Scientist: The site on ICEBs1 excisionase mixes lysines and an arginine with glutamates, aromatic rings and hydrophobic patches, spread over helices and loops. An antibody Fv has to satisfy those charges and cover the greasy parts at once.

The target sequence is MKSNYMMGAEDVANELGISKGHAYKVIRQLNEELEKSGFIIVVGKVPRAFWEKKFYGYQTVQTA

The starting Fv is VH: EVQLQQFGAELVKPGASVKISCKASGYLFTEHQMDWVKQSHGKSLEWIGDIVPLDGETVYNQKFKGKATLTVDKSSSTAYMELRSLTSEDTAIYYCARGTLLSSDHWGQGTSVTVSS VL: DIVMTQSPSSLSVSAGEKVTMSCKSSQSIFDSRLNQNYLAWYQQKPGQPPKLLISGASTRASGVPDRFTGSGSGTDFTLTISSVQAEDLAVYYCQNSYDGIVTFGAGTKLELK

Co-folded model of the target and the binder:
Amino acid sequence: MKSNYMMGAEDVANELGISKGHAYKVIRQLNEELEKSGFIIVVGKVPRAFWEKKFYGYQTVQTA
Amino acid sequence: EVQLQQFGAELVKPGASVKISCKASGYLFTEHQMDWVKQSHGKSLEWIGDIVPLDGETVYNQKFKGKATLTVDKSSSTAYMELRSLTSEDTAIYYCARGTLLSSDHWGQGTSVTVSS
Amino acid sequence: DIVMTQSPSSLSVSAGEKVTMSCKSSQSIFDSRLNQNYLAWYQQKPGQPPKLLISGASTRASGVPDRFTGSGSGTDFTLTISSVQAEDLAVYYCQNSYDGIVTFGAGTKLELK
Repeated sequence: MKSNYMMGAEDVANELGISKGHAYKVIRQLNEELEKSGFIIVVGKVPRAFWEKKFYGYQTVQTA
Repeated sequence: EVQLQQFGAELVKPGASVKISCKASGYLFTEHQMDWVKQSHGKSLEWIGDIVPLDGETVYNQKFKGKATLTVDKSSSTAYMELRSLTSEDTAIYYCARGTLLSSDHWGQGTSVTVSS
Repeated sequence: DIVMTQSPSSLSVSAGEKVTMSCKSSQSIFDSRLNQNYLAWYQQKPGQPPKLLISGASTRASGVPDRFTGSGSGTDFTLTISSVQAEDLAVYYCQNSYDGIVTFGAGTKLELK
């Protein structure tokens, strides 16, 4: 049921070592950024690509 | 416009329970957590807990576990808090507030709960 | 729980004066992964609910006048009102939300002379 393209609250909680409730708040804040940029969001989820952009030092980023 | 509607007063007897409501409008109810906050007369604010309307997940201040129960009705965009086994210590104003990562950005007007002796 | 200590407990000033008030947390509430402080400031006027002034230690909420400035990081935070107005009479609370657990300071009451 997990999507490689979308992160839910459990995914965020695991990545940051935080509670599920805290993870929902992180997701809400990220989705506010996406909404301001004109993207349609899914409540309670965040695109993995956007997550990786925001948490640059957490993921390996290949430079072209 | 984001609005959180609460009703103004409840007078209850010791040992009883009360359930107070917070009706949200002006935003998609499932997008934000709802916090509940107690303020006794002349005192600071105490966080009771929050609830995620999307899936009903709750977090409680340890002090209020067993005292407060948070629920939601998604179809009416309404959050509820039930306070049980009321004592004079529970006499206070109770606010609902829309929670964000860093703050509570909108607040209801509060419901005054008075526990008569 | 993270204890939030506000000082002073009250201030009495003349209109137009600059005021500062302090909020200190018992441990750091800075999240380096998000580059954010879990600190908010609220204004509460008599008979009203709290109103958000500042989130993330320094970001003014919509509609909050420029005279309100939040600063600080980690454990030490300051709210500054550059030129106090009559409508600024209130109690000011700081709030921590680190780890999704919310705690409030005891408040700073601002009065006019």

Colleague: Every structure and outcome here is computed, and none reflects a measured affinity. Numbering is sequential along each chain, with H: for heavy, L: for light and no prefix for the target.

At the start, H:E31, H:D50 and H:D55 form salt bridges with R28, K25 and K20. H:L54 rests on Y24 and V43, H:L101 on K25, V26 and Q29, and light-chain CDR-L1 reaches L16, H22 and F55.

Scientist: Does a candidate with H:H32Y and L:G100D weaken or strengthen the association?

Colleague: It strengthens it, by prediction, and becomes the parent sequence. In CDR-H1, tyrosine lies against R28 as histidine did. In CDR-L3, glycine only grazed H22 and K25, whereas aspartate hydrogen-bonds to S19. An acid plausibly suits this basic neighbourhood, though either mutation could be responsible.

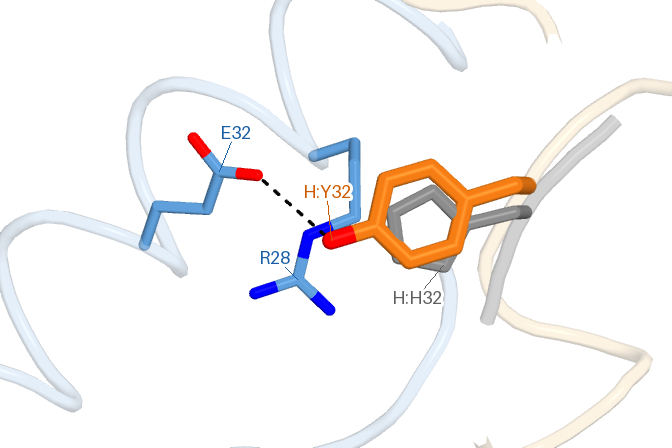
H:H32Y near R28 and E32, with the old side chain gray, the new one orange and target residues blue. Here and below, any dashes link polar atoms that lie close in one sampled model; the text counts only contacts that most of the models share.

Scientist: Is it true that H:L28F with L:R33K would leave binding unaffected?

Colleague: No, predicted binding drops. H:L28 brushed V43, and phenylalanine finds no steady partner. In CDR-L1, lysine keeps arginine's hydrogen bond to the L16 backbone but packs against Y58 instead of L16. Preserving the charge evidently doesn't preserve the fit.

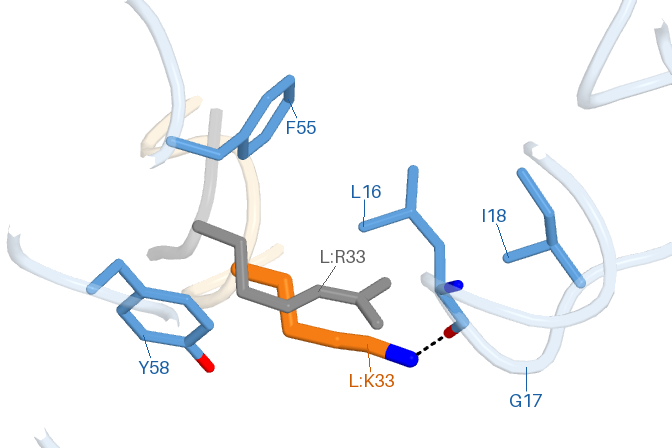
L:R33K with target L16, F55 and Y58.

Scientist: Do H:L54Y, H:L101F and L:R33N leave binding unchanged?

Colleague: No, predicted binding goes down sharply, and no reliable complex emerges. The two leucines covered V43 and the helix around K25, while the arginine held L16. Aromatic rings may be too bulky there, but without a dependable structure that is a guess.

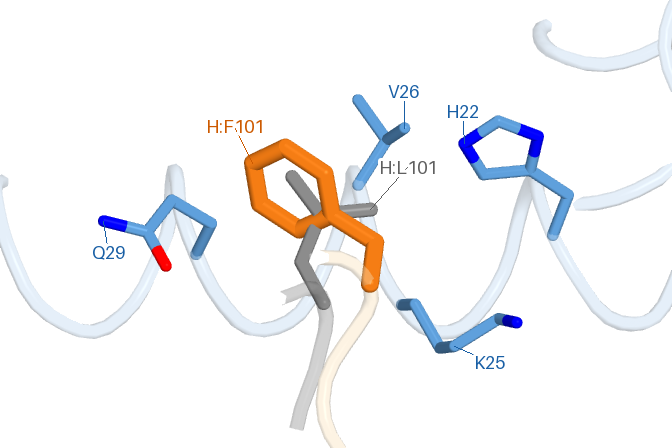
H:L101F with target K25, V26 and Q29.

Scientist: Is binding lost with L:L34D and L:N35T?

Colleague: Yes, it's predicted to decline steeply. L:L34 lay against V26 and F55; aspartate keeps only F55, and L:Y38 loses its hold on H22. Neither residue at L:35 makes steady contact. A charge on that hydrophobic patch is the likelier culprit.

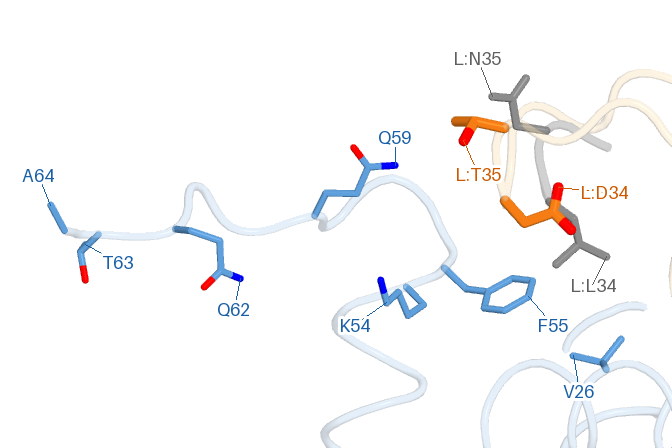
L:L34D and L:N35T with target V26 and F55.

Scientist: Do H:V52Y, H:E57H and L:Y98W weaken or strengthen the association?

Colleague: They strengthen it in the model, and all three join the parent sequence. In CDR-H2, tyrosine takes over valine's contact with Y24, and histidine takes over glutamate's with K20. In CDR-L3, tryptophan reaches H22, where tyrosine had no steady contact. L:D99 gains hydrogen bonds to S19 and H22, although L:D100 releases S19 and H:L54 leaves Y24. The larger ring may help seat CDR-L3.

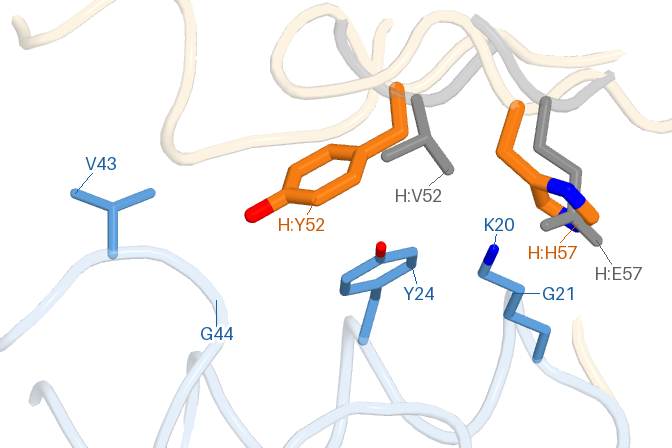
H:E57H and H:V52Y with target K20 and Y24.

Scientist: Would H:E31W, H:D55L and L:L34M leave binding unaffected?

Colleague: No, predicted binding falls a long way, with no trustworthy pose. H:E31 lay against R28 and V43, H:D55 paired with K20 and hydrogen-bonded to Y24, and L:L34 touched F55. Removing two acids from a basic surface may be costly, even though H:E31 sits near the like-charged E35.

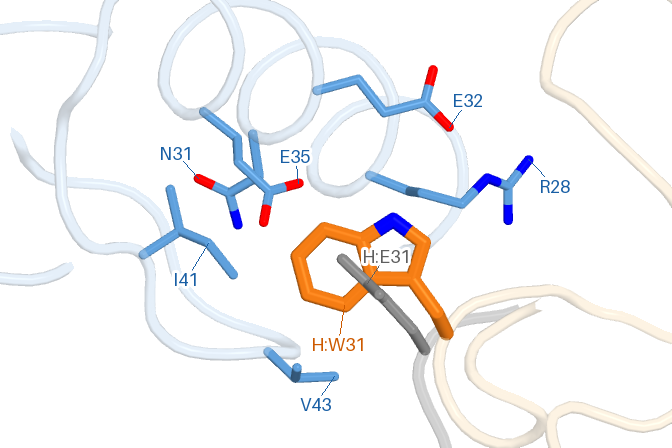
H:E31W with target R28, E35 and V43.

Scientist: Is binding unchanged with H:L101S and L:D99T?

Colleague: No, computed binding goes far down. In CDR-H3, serine still touches K25 and Q29 but loses leucine's contact with V26. Threonine gives up aspartate's hydrogen bonds to S19 and H22, making a backbone bond to K25 instead. New hydrogen bonds appear elsewhere, but the H:D50 salt bridge to K25 breaks, suggesting a wider rearrangement.

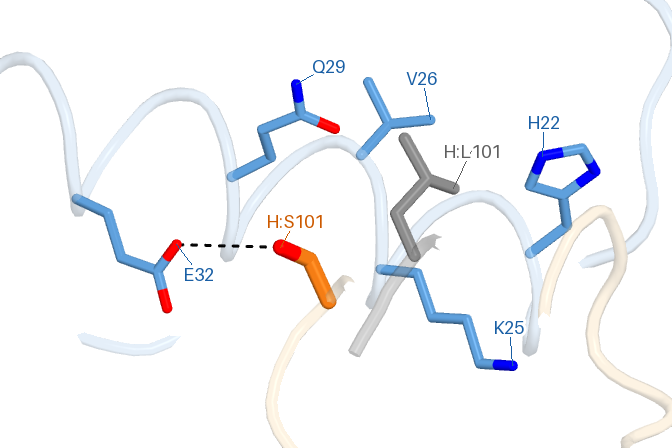
H:L101S with target K25, V26 and Q29.

Scientist: Is binding lost with H:T30F, H:D50E and H:D55Q?

Colleague: Yes, the predicted decline is large. Phenylalanine packs against V43, which threonine only skimmed, and glutamate keeps the K25 salt bridge. Glutamine stays on Y24 but loses aspartate's hydrogen bond there and its salt bridge to K20, which H:H57 also releases. Abandoning K20 probably outweighs the extra packing, including that of H:Y52 on G21 and K25.

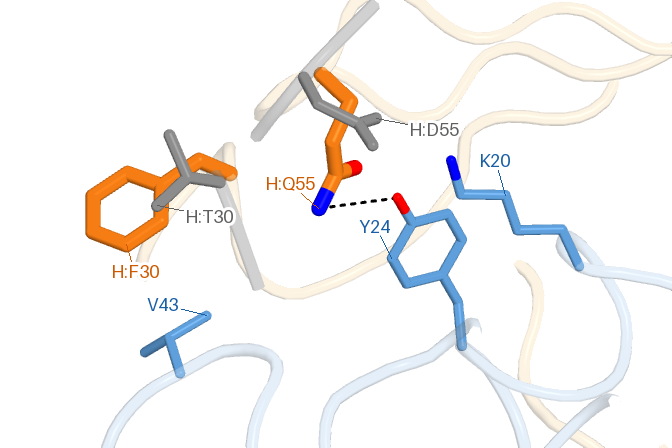
H:D55Q and H:T30F with target K20, Y24 and V43.

Scientist: Which way do H:Q33D, L:W98Y and L:D99N move the association?

Colleague: They weaken it, according to the prediction. Aspartate at H:33 stays against K25 without forming a salt bridge, and loses glutamine's bond to the G21 backbone. Restoring tyrosine at L:98 gives up H22. Asparagine at L:99 hardly reaches S19 or H22 despite its aspartate-like shape, so the charge may matter, or the neighbouring tryptophan.

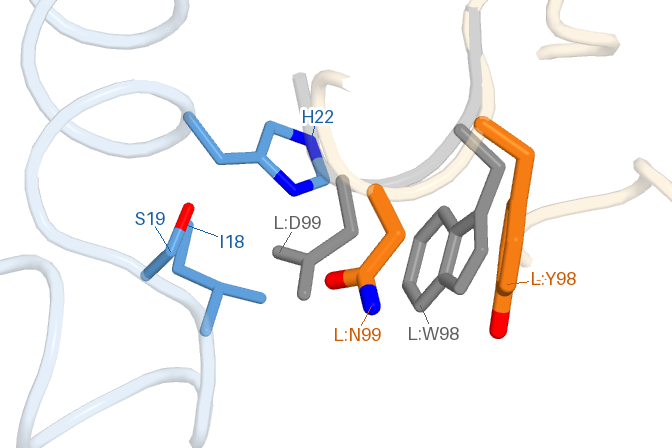
L:D99N and L:W98Y with target S19 and H22.

Scientist: Is it true that L:Q36A, L:Y38N and L:W98Q would make no difference?

Colleague: No, binding is expected to drop. Alanine cannot make glutamine's hydrogen bond to Q29. Both rings that packed against H22 become amides with no steady contact, and L:D99 lets go of S19. H22 seems to favor aromatic neighbours.

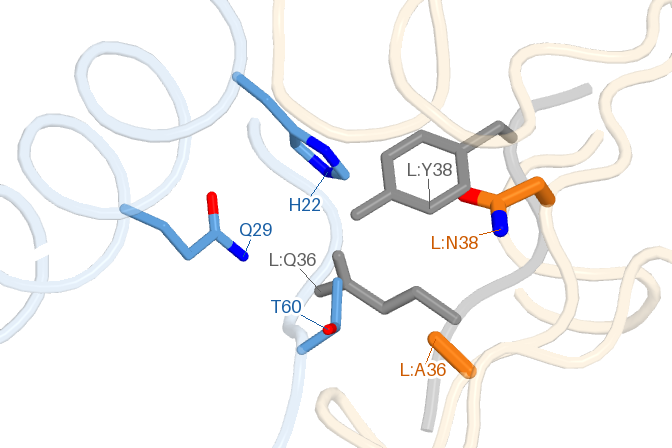
L:Q36A and L:Y38N with target H22 and Q29.

Scientist: Do H:T100S, L:R33K and L:D99W leave binding as it is?

Colleague: No, modelled binding goes down. Serine in CDR-H3 grazes K25 just as threonine did, and lysine again trades packing on L16 for Y58. Tryptophan reaches I18 but gives up the aspartate's bonds to S19 and H22, probably a poor exchange.

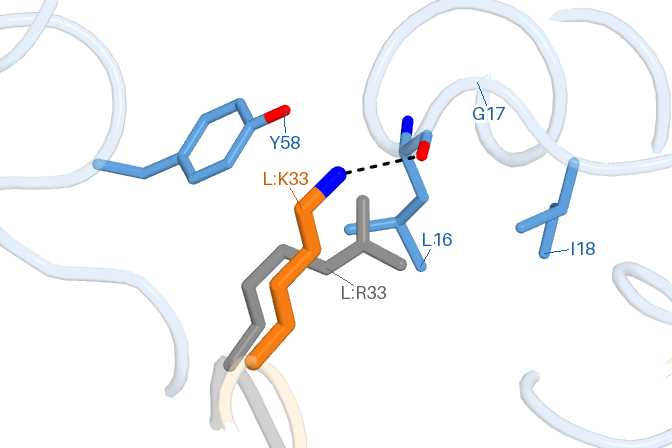
L:R33K with target L16 and Y58.

Scientist: Do H:T100W and L:R33N cost any binding?

Colleague: Yes, predicted binding declines. Tryptophan packs against R28 and E32, where threonine merely brushed K25. Asparagine touches L16 and F55 but lacks arginine's hydrogen bond to the L16 backbone. That loss may outweigh the added packing, or the tryptophan may itself fit badly.

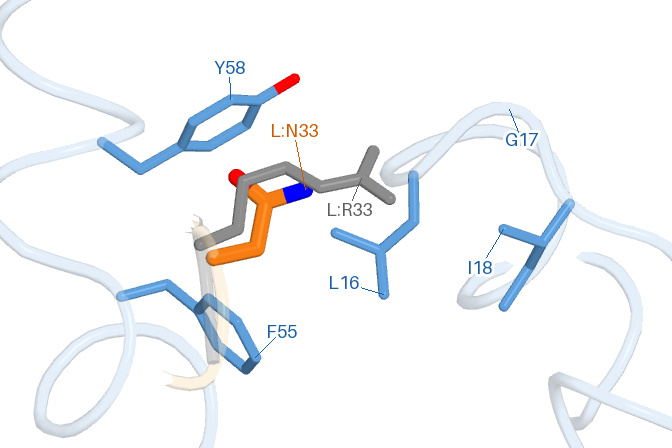
L:R33N with target L16 and F55.

Scientist: Does the candidate with H:Y32F and H:L54V bind more weakly or more strongly?

Colleague: More weakly, in the prediction. In the parent sequence, H:Y32 also hydrogen-bonds to E32. Phenylalanine keeps the packing on R28 but has no hydroxyl for that bond. Valine still touches V43, as leucine did, yet H:E31 slips off V43 and H:L101 off V26, so the effect may spread.

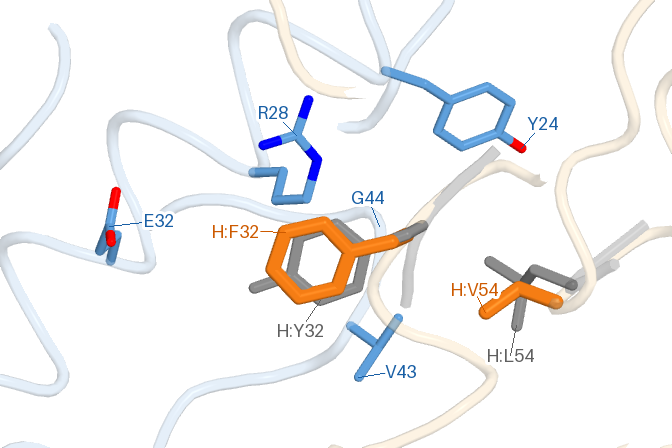
H:L54V and H:Y32F with target R28, E32 and V43.

Scientist: Would binding be unaffected by H:L102F, L:Y38E and L:D99T?

Colleague: No, it's predicted to drop heavily. In CDR-H3, phenylalanine only skims Q29, like the leucine before it. L:Y38 and L:D99 both hydrogen-bonded to H22, and neither replacement makes steady contact. L:D100 also leaves G21 and H22 as it picks up S19. The light chain appears to lose much of its grip on H22.

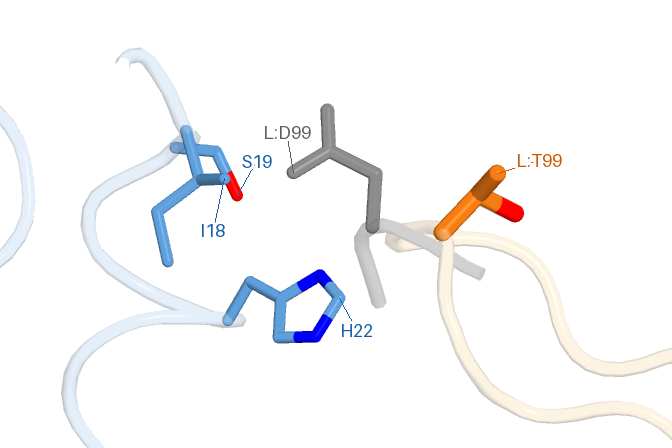
L:D99T with target S19 and H22.

Scientist: Does H:Y32F with H:L102G leave binding unchanged?

Colleague: No, computed binding goes down. Phenylalanine again keeps R28 and loses the bond to E32. Glycine removes a faint contact with Q29, and L:Q36 stops bonding to that residue. Two declines with H:Y32F suggest the hydroxyl is useful, though neither candidate isolates it.

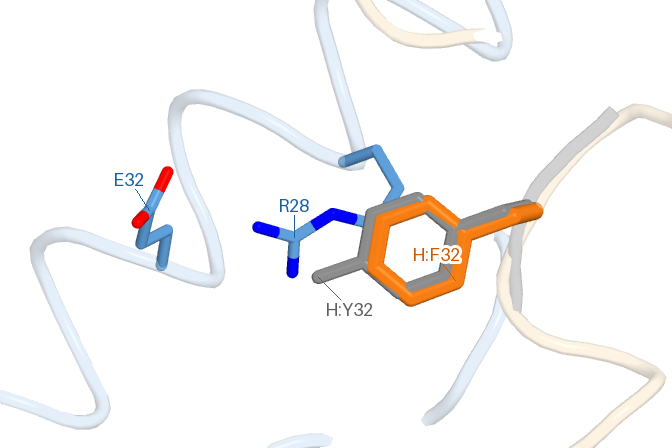
H:Y32F with target R28 and E32.

Scientist: Is binding lost with H:D35E, H:Y52R and L:Y38Q?

Colleague: Yes, it declines greatly in the model. The longer acid at H:35 turns a glancing contact with K25 into a salt bridge, and arginine adds a hydrogen bond to Y24 while still packing there. But H:D55 loses its K20 salt bridge, perhaps disturbed by the new positive charge. Glutamine scarcely reaches H22, which tyrosine held, and L:D99 loses a bond to H22 too.

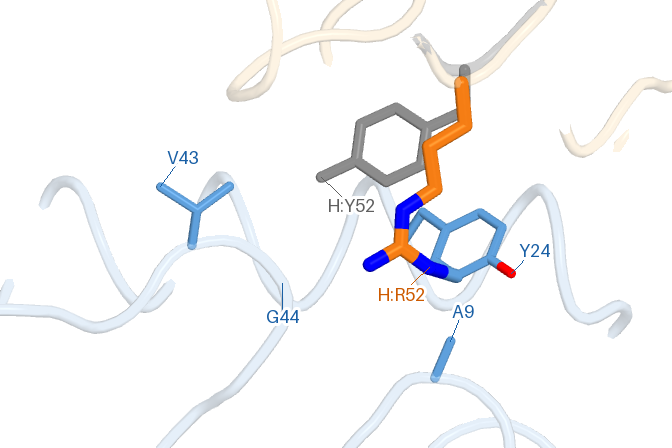
H:Y52R with target Y24 and V43.

Scientist: Do H:Y32V and L:Y38F weaken or strengthen the association?

Colleague: They're predicted to weaken it greatly. Valine hardly reaches R28 and cannot bond to E32. Phenylalanine still packs against H22 but lacks tyrosine's hydrogen bond, while L:D99 loses one to H22 and L:Q36 one to Q29. Both tyrosines seem to use their hydroxyls as well as their rings.

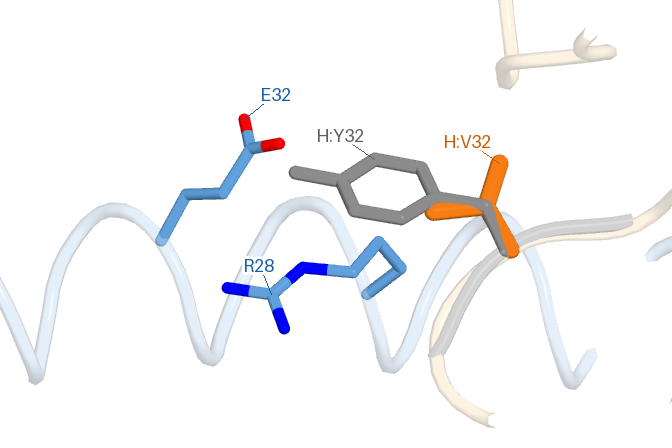
H:Y32V with target R28 and E32.

Scientist: Is it true that H:T30I, H:Q33F and L:Q36K would leave binding unaffected?

Colleague: No, predicted binding rises, and this becomes the parent sequence. In CDR-H1, isoleucine packs against V43, which threonine only grazed. Phenylalanine gives up glutamine's bond to the G21 backbone but spreads across G21, Y24 and K25, and H:L54 regains Y24. Lysine loses the hydrogen bond to Q29 and just brushes it. Better hydrophobic coverage probably outweighs the lost bonds, though no single mutation can take the credit.

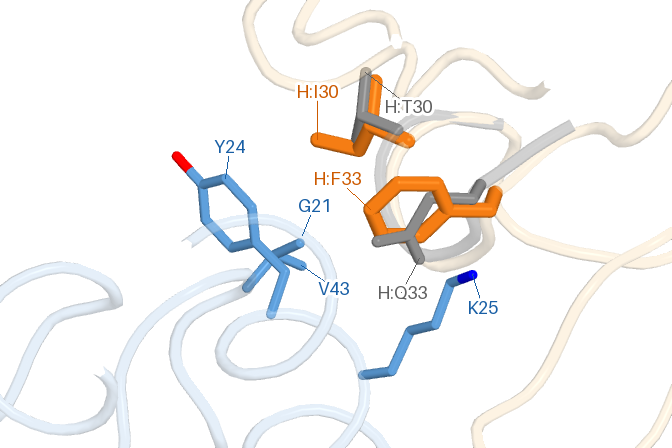
H:Q33F and H:T30I with target G21, Y24, K25 and V43.

Scientist: Which design comes out best overall?

Colleague: That last candidate, with a confidently modelled interface and far better predicted binding than the start. It carries H:T30I, H:H32Y, H:Q33F, H:V52Y, H:E57H, L:Q36K, L:Y98W and L:G100D.

Its sequence is VH: EVQLQQFGAELVKPGASVKISCKASGYLFIEYFMDWVKQSHGKSLEWIGDIYPLDGHTVYNQKFKGKATLTVDKSSSTAYMELRSLTSEDTAIYYCARGTLLSSDHWGQGTSVTVSS VL: DIVMTQSPSSLSVSAGEKVTMSCKSSQSIFDSRLNKNYLAWYQQKPGQPPKLLISGASTRASGVPDRFTGSGSGTDFTLTISSVQAEDLAVYYCQNSWDDIVTFGAGTKLELK

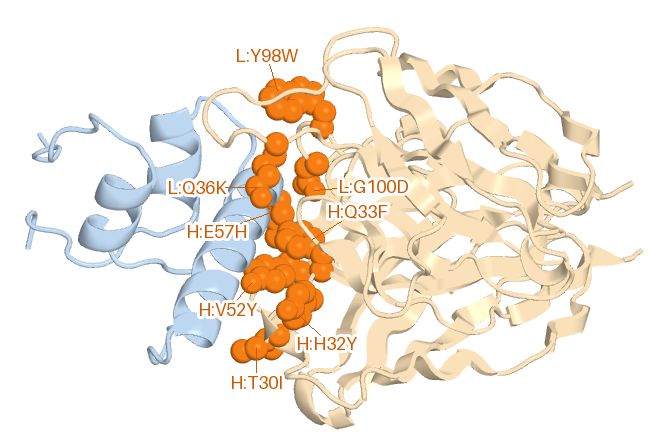
The whole final complex, with the target pale blue, the binder pale orange and side chains that differ from the start as orange spheres.

Scientist: So what does this target want from a binder?

Colleague: The predictions favor acids facing its basic residues: H:E31 at R28, H:D55 at K20, and H:D50 and L:D100 at K25. They favor aromatic rings along the helix, with H:F33 and H:Y52 on Y24, L:W98 and L:Y38 on H22, and H:Y32 on R28. The hydroxyls of H:Y32 and L:Y38 also serve E32 and H22.

Aliphatic side chains suit the hydrophobic patches: H:I30 and H:L54 at V43, H:L101 at V26, and L:L34 at F55. L:D99 supplies hydrogen bonds to S19 and H22, and L:R33 one to the L16 backbone.

They disfavor neutralizing H:D55 or L:D99, replacing L:R33, H:Y32 or L:Y38, and putting polar residues at H:101 or L:34. A new salt bridge or larger ring tends not to compensate when those anchors go. Because the mutations always come in groups, each single-position preference remains an inference.